# Side-chain changes in a minibinder against a bacterial lipocalin-like domain-containing protein

The target is a bacterial lipocalin-like domain-containing protein.

Target sequence: MKTFRNLIIAFCTYTLFSCNNATIEGSWVQTISGMPGMQQGFTLETDGSAFSIHMATLKYEKWRKEGNLLFLSGVSIGNHQNISFTDTLTIEKLTQDSLILKKGKLFLRYSKTSGIPGKETIPATLITPAKKLLSVKGELVIGHEVRSFTSEGDSCNYWIIDETGELIQRYDNITKGVKNGKTVHAELEVIDLGKSGEGFAADYAGVYQVIKIKKMTLPSRLP

Starting binder: MSPIEEAKESLKEYAREKDLELTVLLMEEMSISVKFEDEDGKPLYVFVQYDEERGIYNVNAQRPA

Computed backbone of the complex, before any changes:
Amino acid sequence: MKTFRNLIIAFCTYTLFSCNNATIEGSWVQTISGMPGMQQGFTLETDGSAFSIHMATLKYEKWRKEGNLLFLSGVSIGNHQNISFTDTLTIEKLTQDSLILKKGKLFLRYSKTSGIPGKETIPATLITPAKKLLSVKGELVIGHEVRSFTSEGDSCNYWIIDETGELIQRYDNITKGVKNGKTVHAELEVIDLGKSGEGFAADYAGVYQVIKIKKMTLPSRLP
Amino acid sequence: MSPIEEAKESLKEYAREKDLELTVLLMEEMSISVKFEDEDGKPLYVFVQYDEERGIYNVNAQRPA
């Protein structure tokens, strides 16, 4: 059927014009319930890099797309550890100004934006200490190659990281500078960082990060 | 205590340490929105969301325009 070549040309022209008007590159934001005017999301760059928008503990770094799958990679900052991650998301909808992603059962709805508003002022670790903050009692030994805390609660030995900036000084003061690693009693607030496979800490049951020194005394009975 | 109840307690402690007034704007199963104000009345808005898959909190803090 050789009918109306002009009509065919017009139809092909309209079809071609409508094919490529939505791109996933750009800045995508969602609003936050109860927080008028606040947004969060991410930017996807043409070079495959990604950046978080107002997400202090989920720092996107890279993205790629395969069909209707979006792979969004970065580091999560929690429990004083940086953990690499890749989210696999299904692209349910992509228009010039709308992006709908599916992650498991969850649908995430974004709008495209040309601006990134606001300022960040709160440290990323604000919440992490409260979730894993422990009050512990036990025996503390600090020496040349030893930073050991033996917990009364489980009788396990933990490697100690000092975040107070004064743990060693207070230990040295109470032990009168003895370099042989005297045992002291300590009551501490710590974050449990879990097992480490690296350095001296690898020989311990886990790692305790000391946030606060509640008490440090000489033992009630010397060996 | 739920993850968001624990987050609320951490936000209260932060406000106390920094001498800020805290107002809870919205509290849901996996998120909480608060406003901090200093003595000049300058607001800081904080959204905390619990990420069950990673066992961590996502924190978003902004000052409004």

All structures and outcomes here come from computation, and none has been measured in the laboratory.

Round 1. E6R is predicted to be neutral relative to the starting design, which serves as the reference until a variant outranks it. Glu6, in the binder's first helix, only grazes the target's Lys131, and arginine finds no lasting partner. Reversing the charge at no apparent cost suggests that this pairing contributes little.

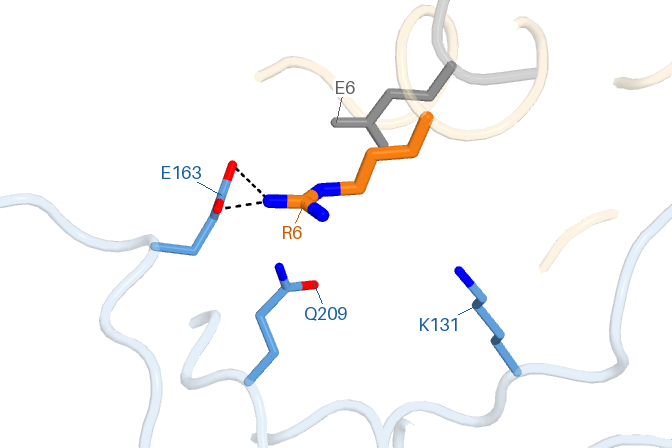
E6R, with the old side chain in gray, the new one in orange, and target residues Lys131, Glu163 and Gln209 in blue. In every panel, a dashed line is a polar contact in that particular model; only those that persist from model to model count as bonds in the text.

Round 2. F47Y and R63K together rank level with the reference. In the binder's third strand, Phe47 rests against the target's Ile32, Met35 and Gln40, of which tyrosine keeps only Ile32. Binder residue 63 stays positively charged and marginal to the interface. The contacts do not explain why the reduced packing goes unpenalized.

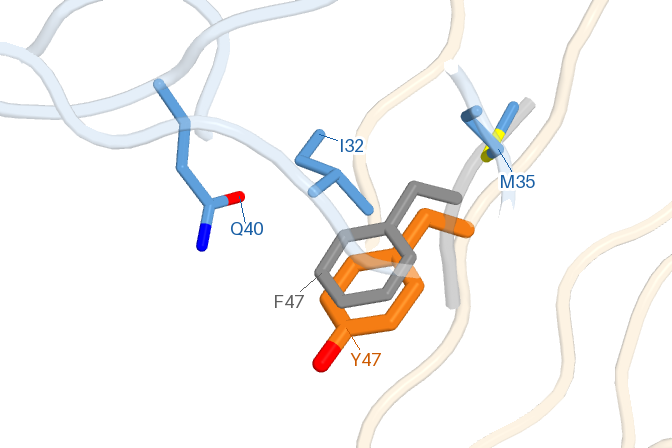
F47Y beside target residues Ile32, Met35 and Gln40.

Round 3. L11I is predicted to be tolerated. The binder's Leu11 reaches from the first helix to the target's Ile127, whereas isoleucine, which branches closer to the backbone, makes no consistent contact. Binder Leu26 also leaves target Gly34, so neither contact appears essential.

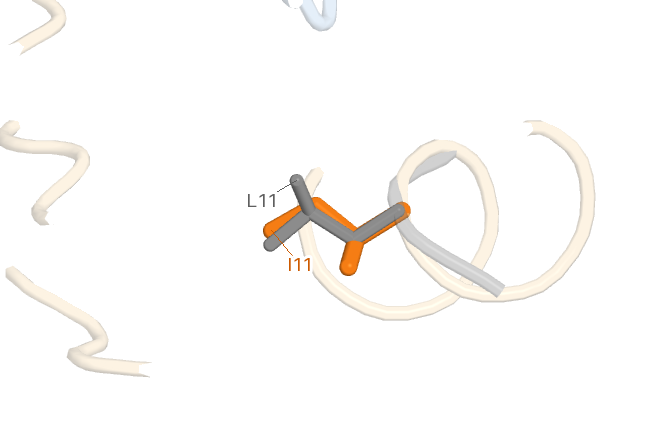
L11I, with the old binder superimposed on the new pose and no target residue near enough to draw.

Round 4. Q62N comes out behind in the prediction. Gln62, in the binder's fourth strand, lies against the target's Met38 and His54 and hydrogen-bonds to the backbone of its Gln39. Asparagine has the same amide on a chain one carbon shorter, so it may fail to reach. This is an inference, because the variant cannot be placed reliably on the target.

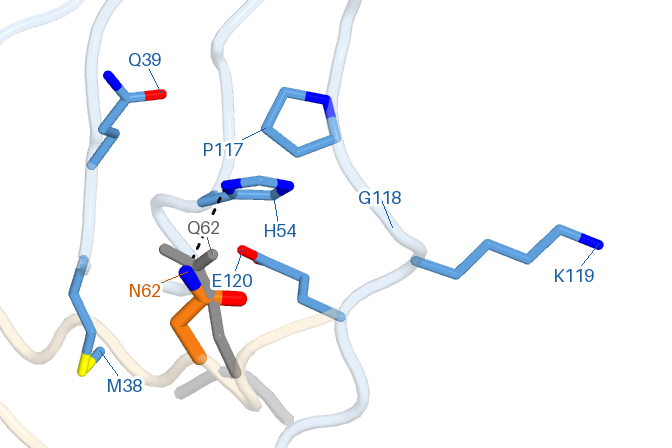
Q62N among target residues including Met38, Gln39 and His54.

Round 5. P3A leaves the ranking essentially unchanged. Neither proline nor alanine engages the target from this spot early in the first helix. Elsewhere, binder Ile56 gains packing against the target's Leu58 and Ser76, without evident benefit.

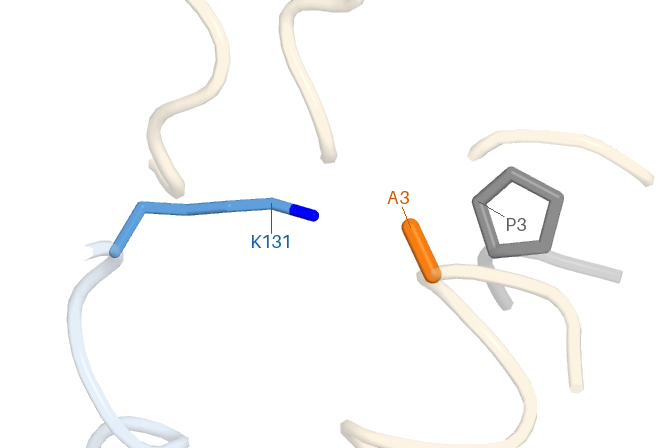
P3A shown with target Lys131.

Round 6. S10M is predicted to be neutral. Ser10 of the binder's first helix just brushes target Ile127, while the longer, nonpolar methionine settles against target Pro129. Binder Leu26 meanwhile loses target Gly34. A new hydrophobic contact does not necessarily improve a design.

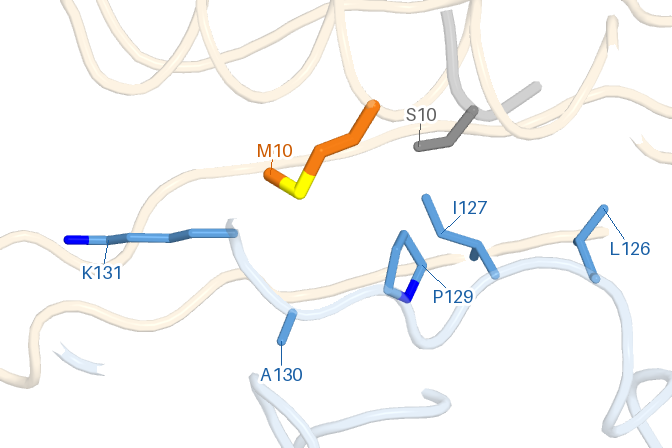
S10M near target residues including Ile127 and Pro129.

Round 7. With L25A, the design ranks about the same as the reference. This first-strand position only skims the target's Gly34 and Met35, before and after, which probably explains why most of the side chain can go.

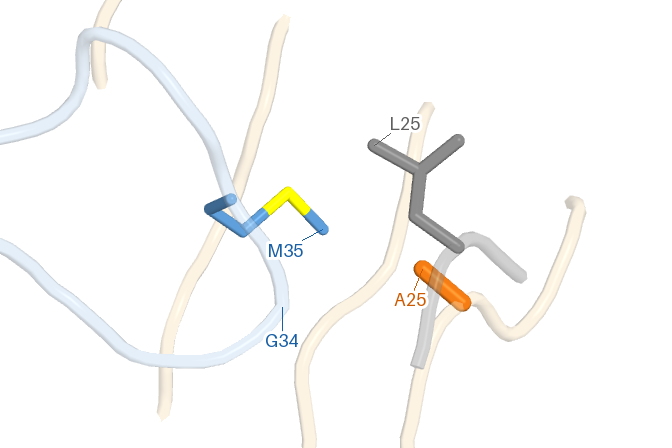
L25A next to target residues Gly34 and Met35.

Round 8. Y57F combined with Q62R is predicted to be damaging. In the reference, binder Tyr57 makes a backbone hydrogen bond to target Thr57, which phenylalanine could in principle keep. Suspicion therefore falls on replacing the neutral amide of binder Gln62 with a longer, charged group. However, the variant's pose is uncertain, and the two effects cannot be separated.

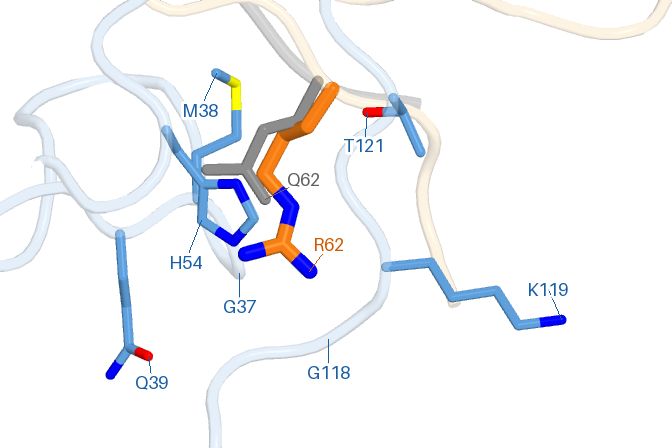
Q62R with target residues including Met38, Gln39, His54 and Lys119.

Round 9. The pair N60Q and Q62W ranks worse. Asn60, in the binder's fourth strand, hydrogen-bonds to the target's Gln40 and to the backbone of its Gln39 and His54, and also leans on that histidine. Lengthening this side chain while putting a bulky indole at position 62 plausibly disturbs a closely fitted polar network, though no dependable pose is available to show it.

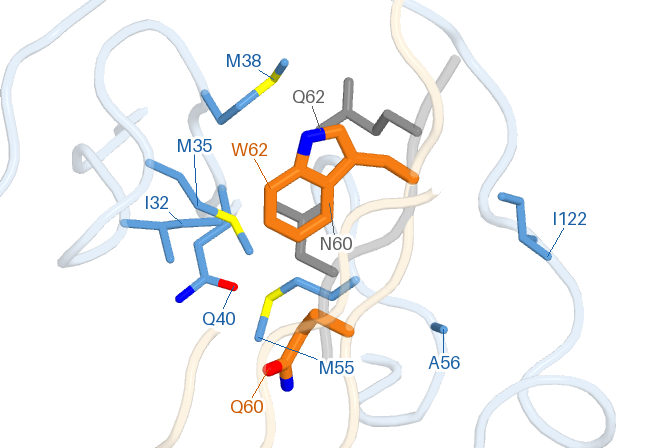
N60Q and Q62W amid target residues including Ile32, Met38 and Gln40.

Round 10. E53M is predicted to be tolerated. The binder's loop residue Glu53 gives up a salt bridge to target Lys103, and methionine makes only glancing contact with the target's Lys103, Gly104 and Leu193. Binder Ile56 gains target Ser76, while binder Leu26 loses target Gly34. The salt bridge may be worth little, as is common where water competes for the charges.

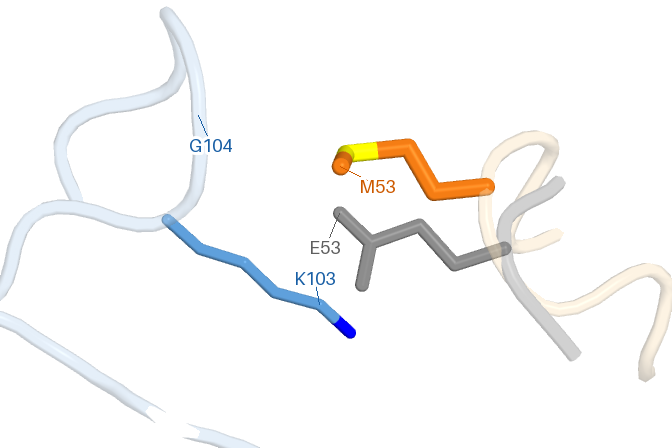
E53M near target Lys103 and Gly104, with the old binder overlaid on the new pose.

Round 11. R54H with N58D comes out neither ahead nor behind. Arg54, in a binder loop, touches the target's Leu58 and Phe85 and forms a salt bridge with its Asp87, but also sits near its positively charged Lys103. Histidine retains only Phe85. In the fourth strand, Asp58 keeps asparagine's contact with target Leu58 but loses target Met55, and binder Ile56 picks up target Ile83. Losses and gains may cancel.

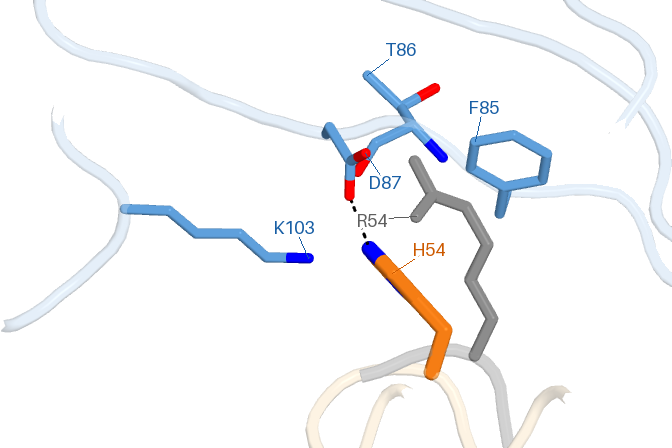
R54H with target Phe85, Thr86, Asp87 and Lys103, the old binder superimposed on the new pose.

Round 12. N60Y together with A61K is predicted to be strongly deleterious. Tyrosine replaces the compact, hydrogen-bonding amide of binder Asn60, and lysine puts a long, charged chain where binder Ala61 meets the target's nonpolar Ile122. Either could keep the fourth strand from seating. The modelled complex is too uncertain to reveal new contacts, and neither change can be blamed alone.

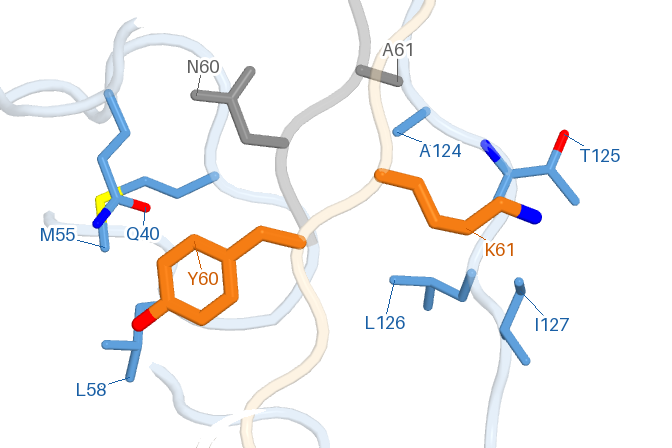
N60Y and A61K with target residues including Gln40, Met55, Leu58 and Ile127.

Round 13. Q62M ranks worse than the reference. Methionine is close to glutamine in size, but lacks the amide that bonds to the backbone of target Gln39, and no trustworthy pose emerges. Read alongside the asparagine, arginine and tryptophan variants, this suggests that position 62 needs both glutamine's reach and its polar tip.

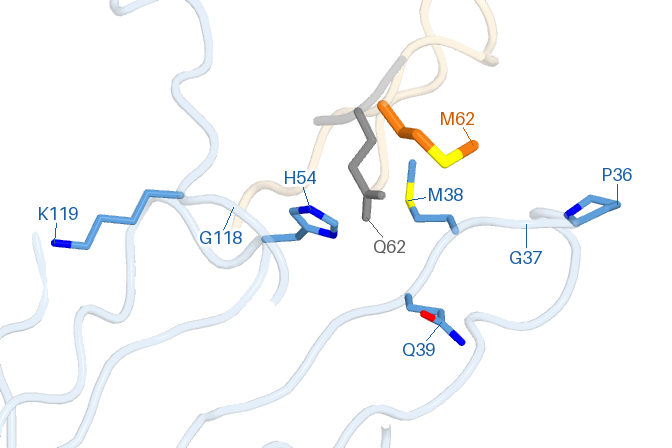
Q62M near target residues including Met38, Gln39 and His54.

Round 14. Y45F makes no appreciable difference to the prediction. Either ring lies against the target's Met35 and Met38 from the binder's third strand. Methionines pack well against aromatic rings, and the hydroxyl seems dispensable.

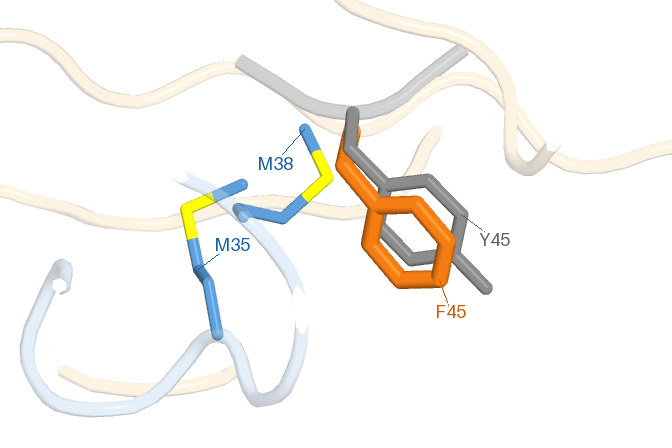
Y45F beside target residues Met35 and Met38.

Round 15. E21K and V46I together come out ahead in the prediction, and both are carried into a new reference. Binder position 21, in the first strand, has no stable target contact with either charge. In the third strand, Val46 scarcely reaches target Met35, whereas the larger isoleucine packs against target Ile127. Elsewhere, binder Gln49 gains a hydrogen bond to target Gln40, and binder Ile56 and Asn60 meet target Leu58 and Met38, respectively. The binder's Leu26 and Ser33 both let go of the target's Ser33. Better hydrophobic filling at position 46 is a plausible cause, but neither change is tested alone.

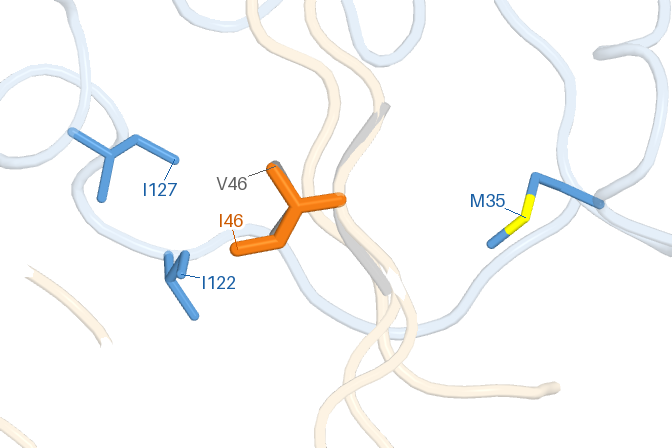
V46I with target residues Met35, Ile122 and Ile127.

Round 16. I56L is predicted to be beneficial and joins the reference. Both isomers contact the target's Leu58 and Ser76 from the binder's fourth strand, so the contacts do not account for the gain. Leucine's different branching may simply fit this surface better.

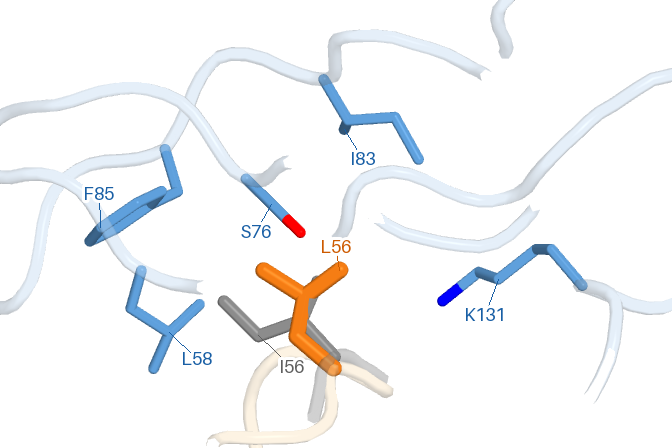
I56L among target residues Leu58, Ser76, Ile83, Phe85 and Lys131.

Round 17. R54L ranks better than the updated reference and is kept. Going into this round, binder Arg54 rests on target Phe85, hydrogen-bonds to the backbone of target Thr86 and pairs with target Asp87. Leucine gives up both polar interactions and packs against Phe85 and Asp87. Binder Glu53 and Leu56 gain packing on target Lys103 and Ile83, respectively, while binder Tyr14 loses target Leu126. A compact aliphatic group may suit this patch better than arginine or the more polar histidine, although histidine is tried only alongside another change.

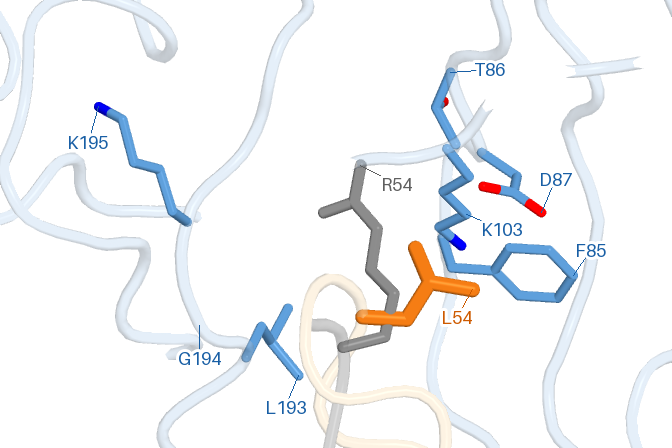
R54L beside target residues including Phe85, Thr86, Asp87 and Lys103.

The best design overall carries E21K, V46I, R54L and I56L. It ranks far better than the start, and its interface is predicted with confidence.

Final binder: MSPIEEAKESLKEYAREKDLKLTVLLMEEMSISVKFEDEDGKPLYIFVQYDEELGLYNVNAQRPA

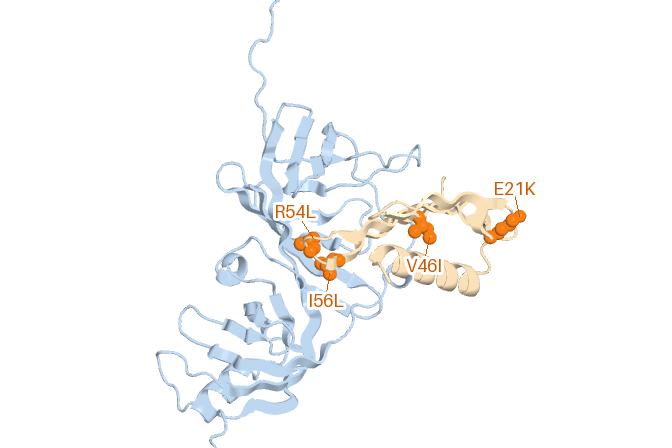
The whole final complex, with the target in pale blue, the binder in pale orange and the side chains that differ from the start as orange spheres.

The predictions favor a binder whose fourth strand carries the interface. The backbone at Tyr57 and Val59 hydrogen-bonds to the target's Ala56–Thr57 stretch, while binder Asn60 and Gln62 engage the target's Met38, Gln39, Gln40 and His54 between them. Asparagine at 60, glutamine at 62 and a small residue between them are the safest choices, with the evidence most direct for Gln62.

Around this polar center, the predictions favor nonpolar packing: leucines at binder positions 54 and 56 against the target's patch of Leu58, Ile83 and Phe85, and probably isoleucine at 46 against target Ile127. Phenylalanine or tyrosine serves at binder positions 45 and 47, and the salt bridges from 53 and 54 appear expendable. The changes to avoid are shortening Gln62 or removing its amide and, judging from the paired changes, crowding positions 60 to 62 with larger or positively charged side chains.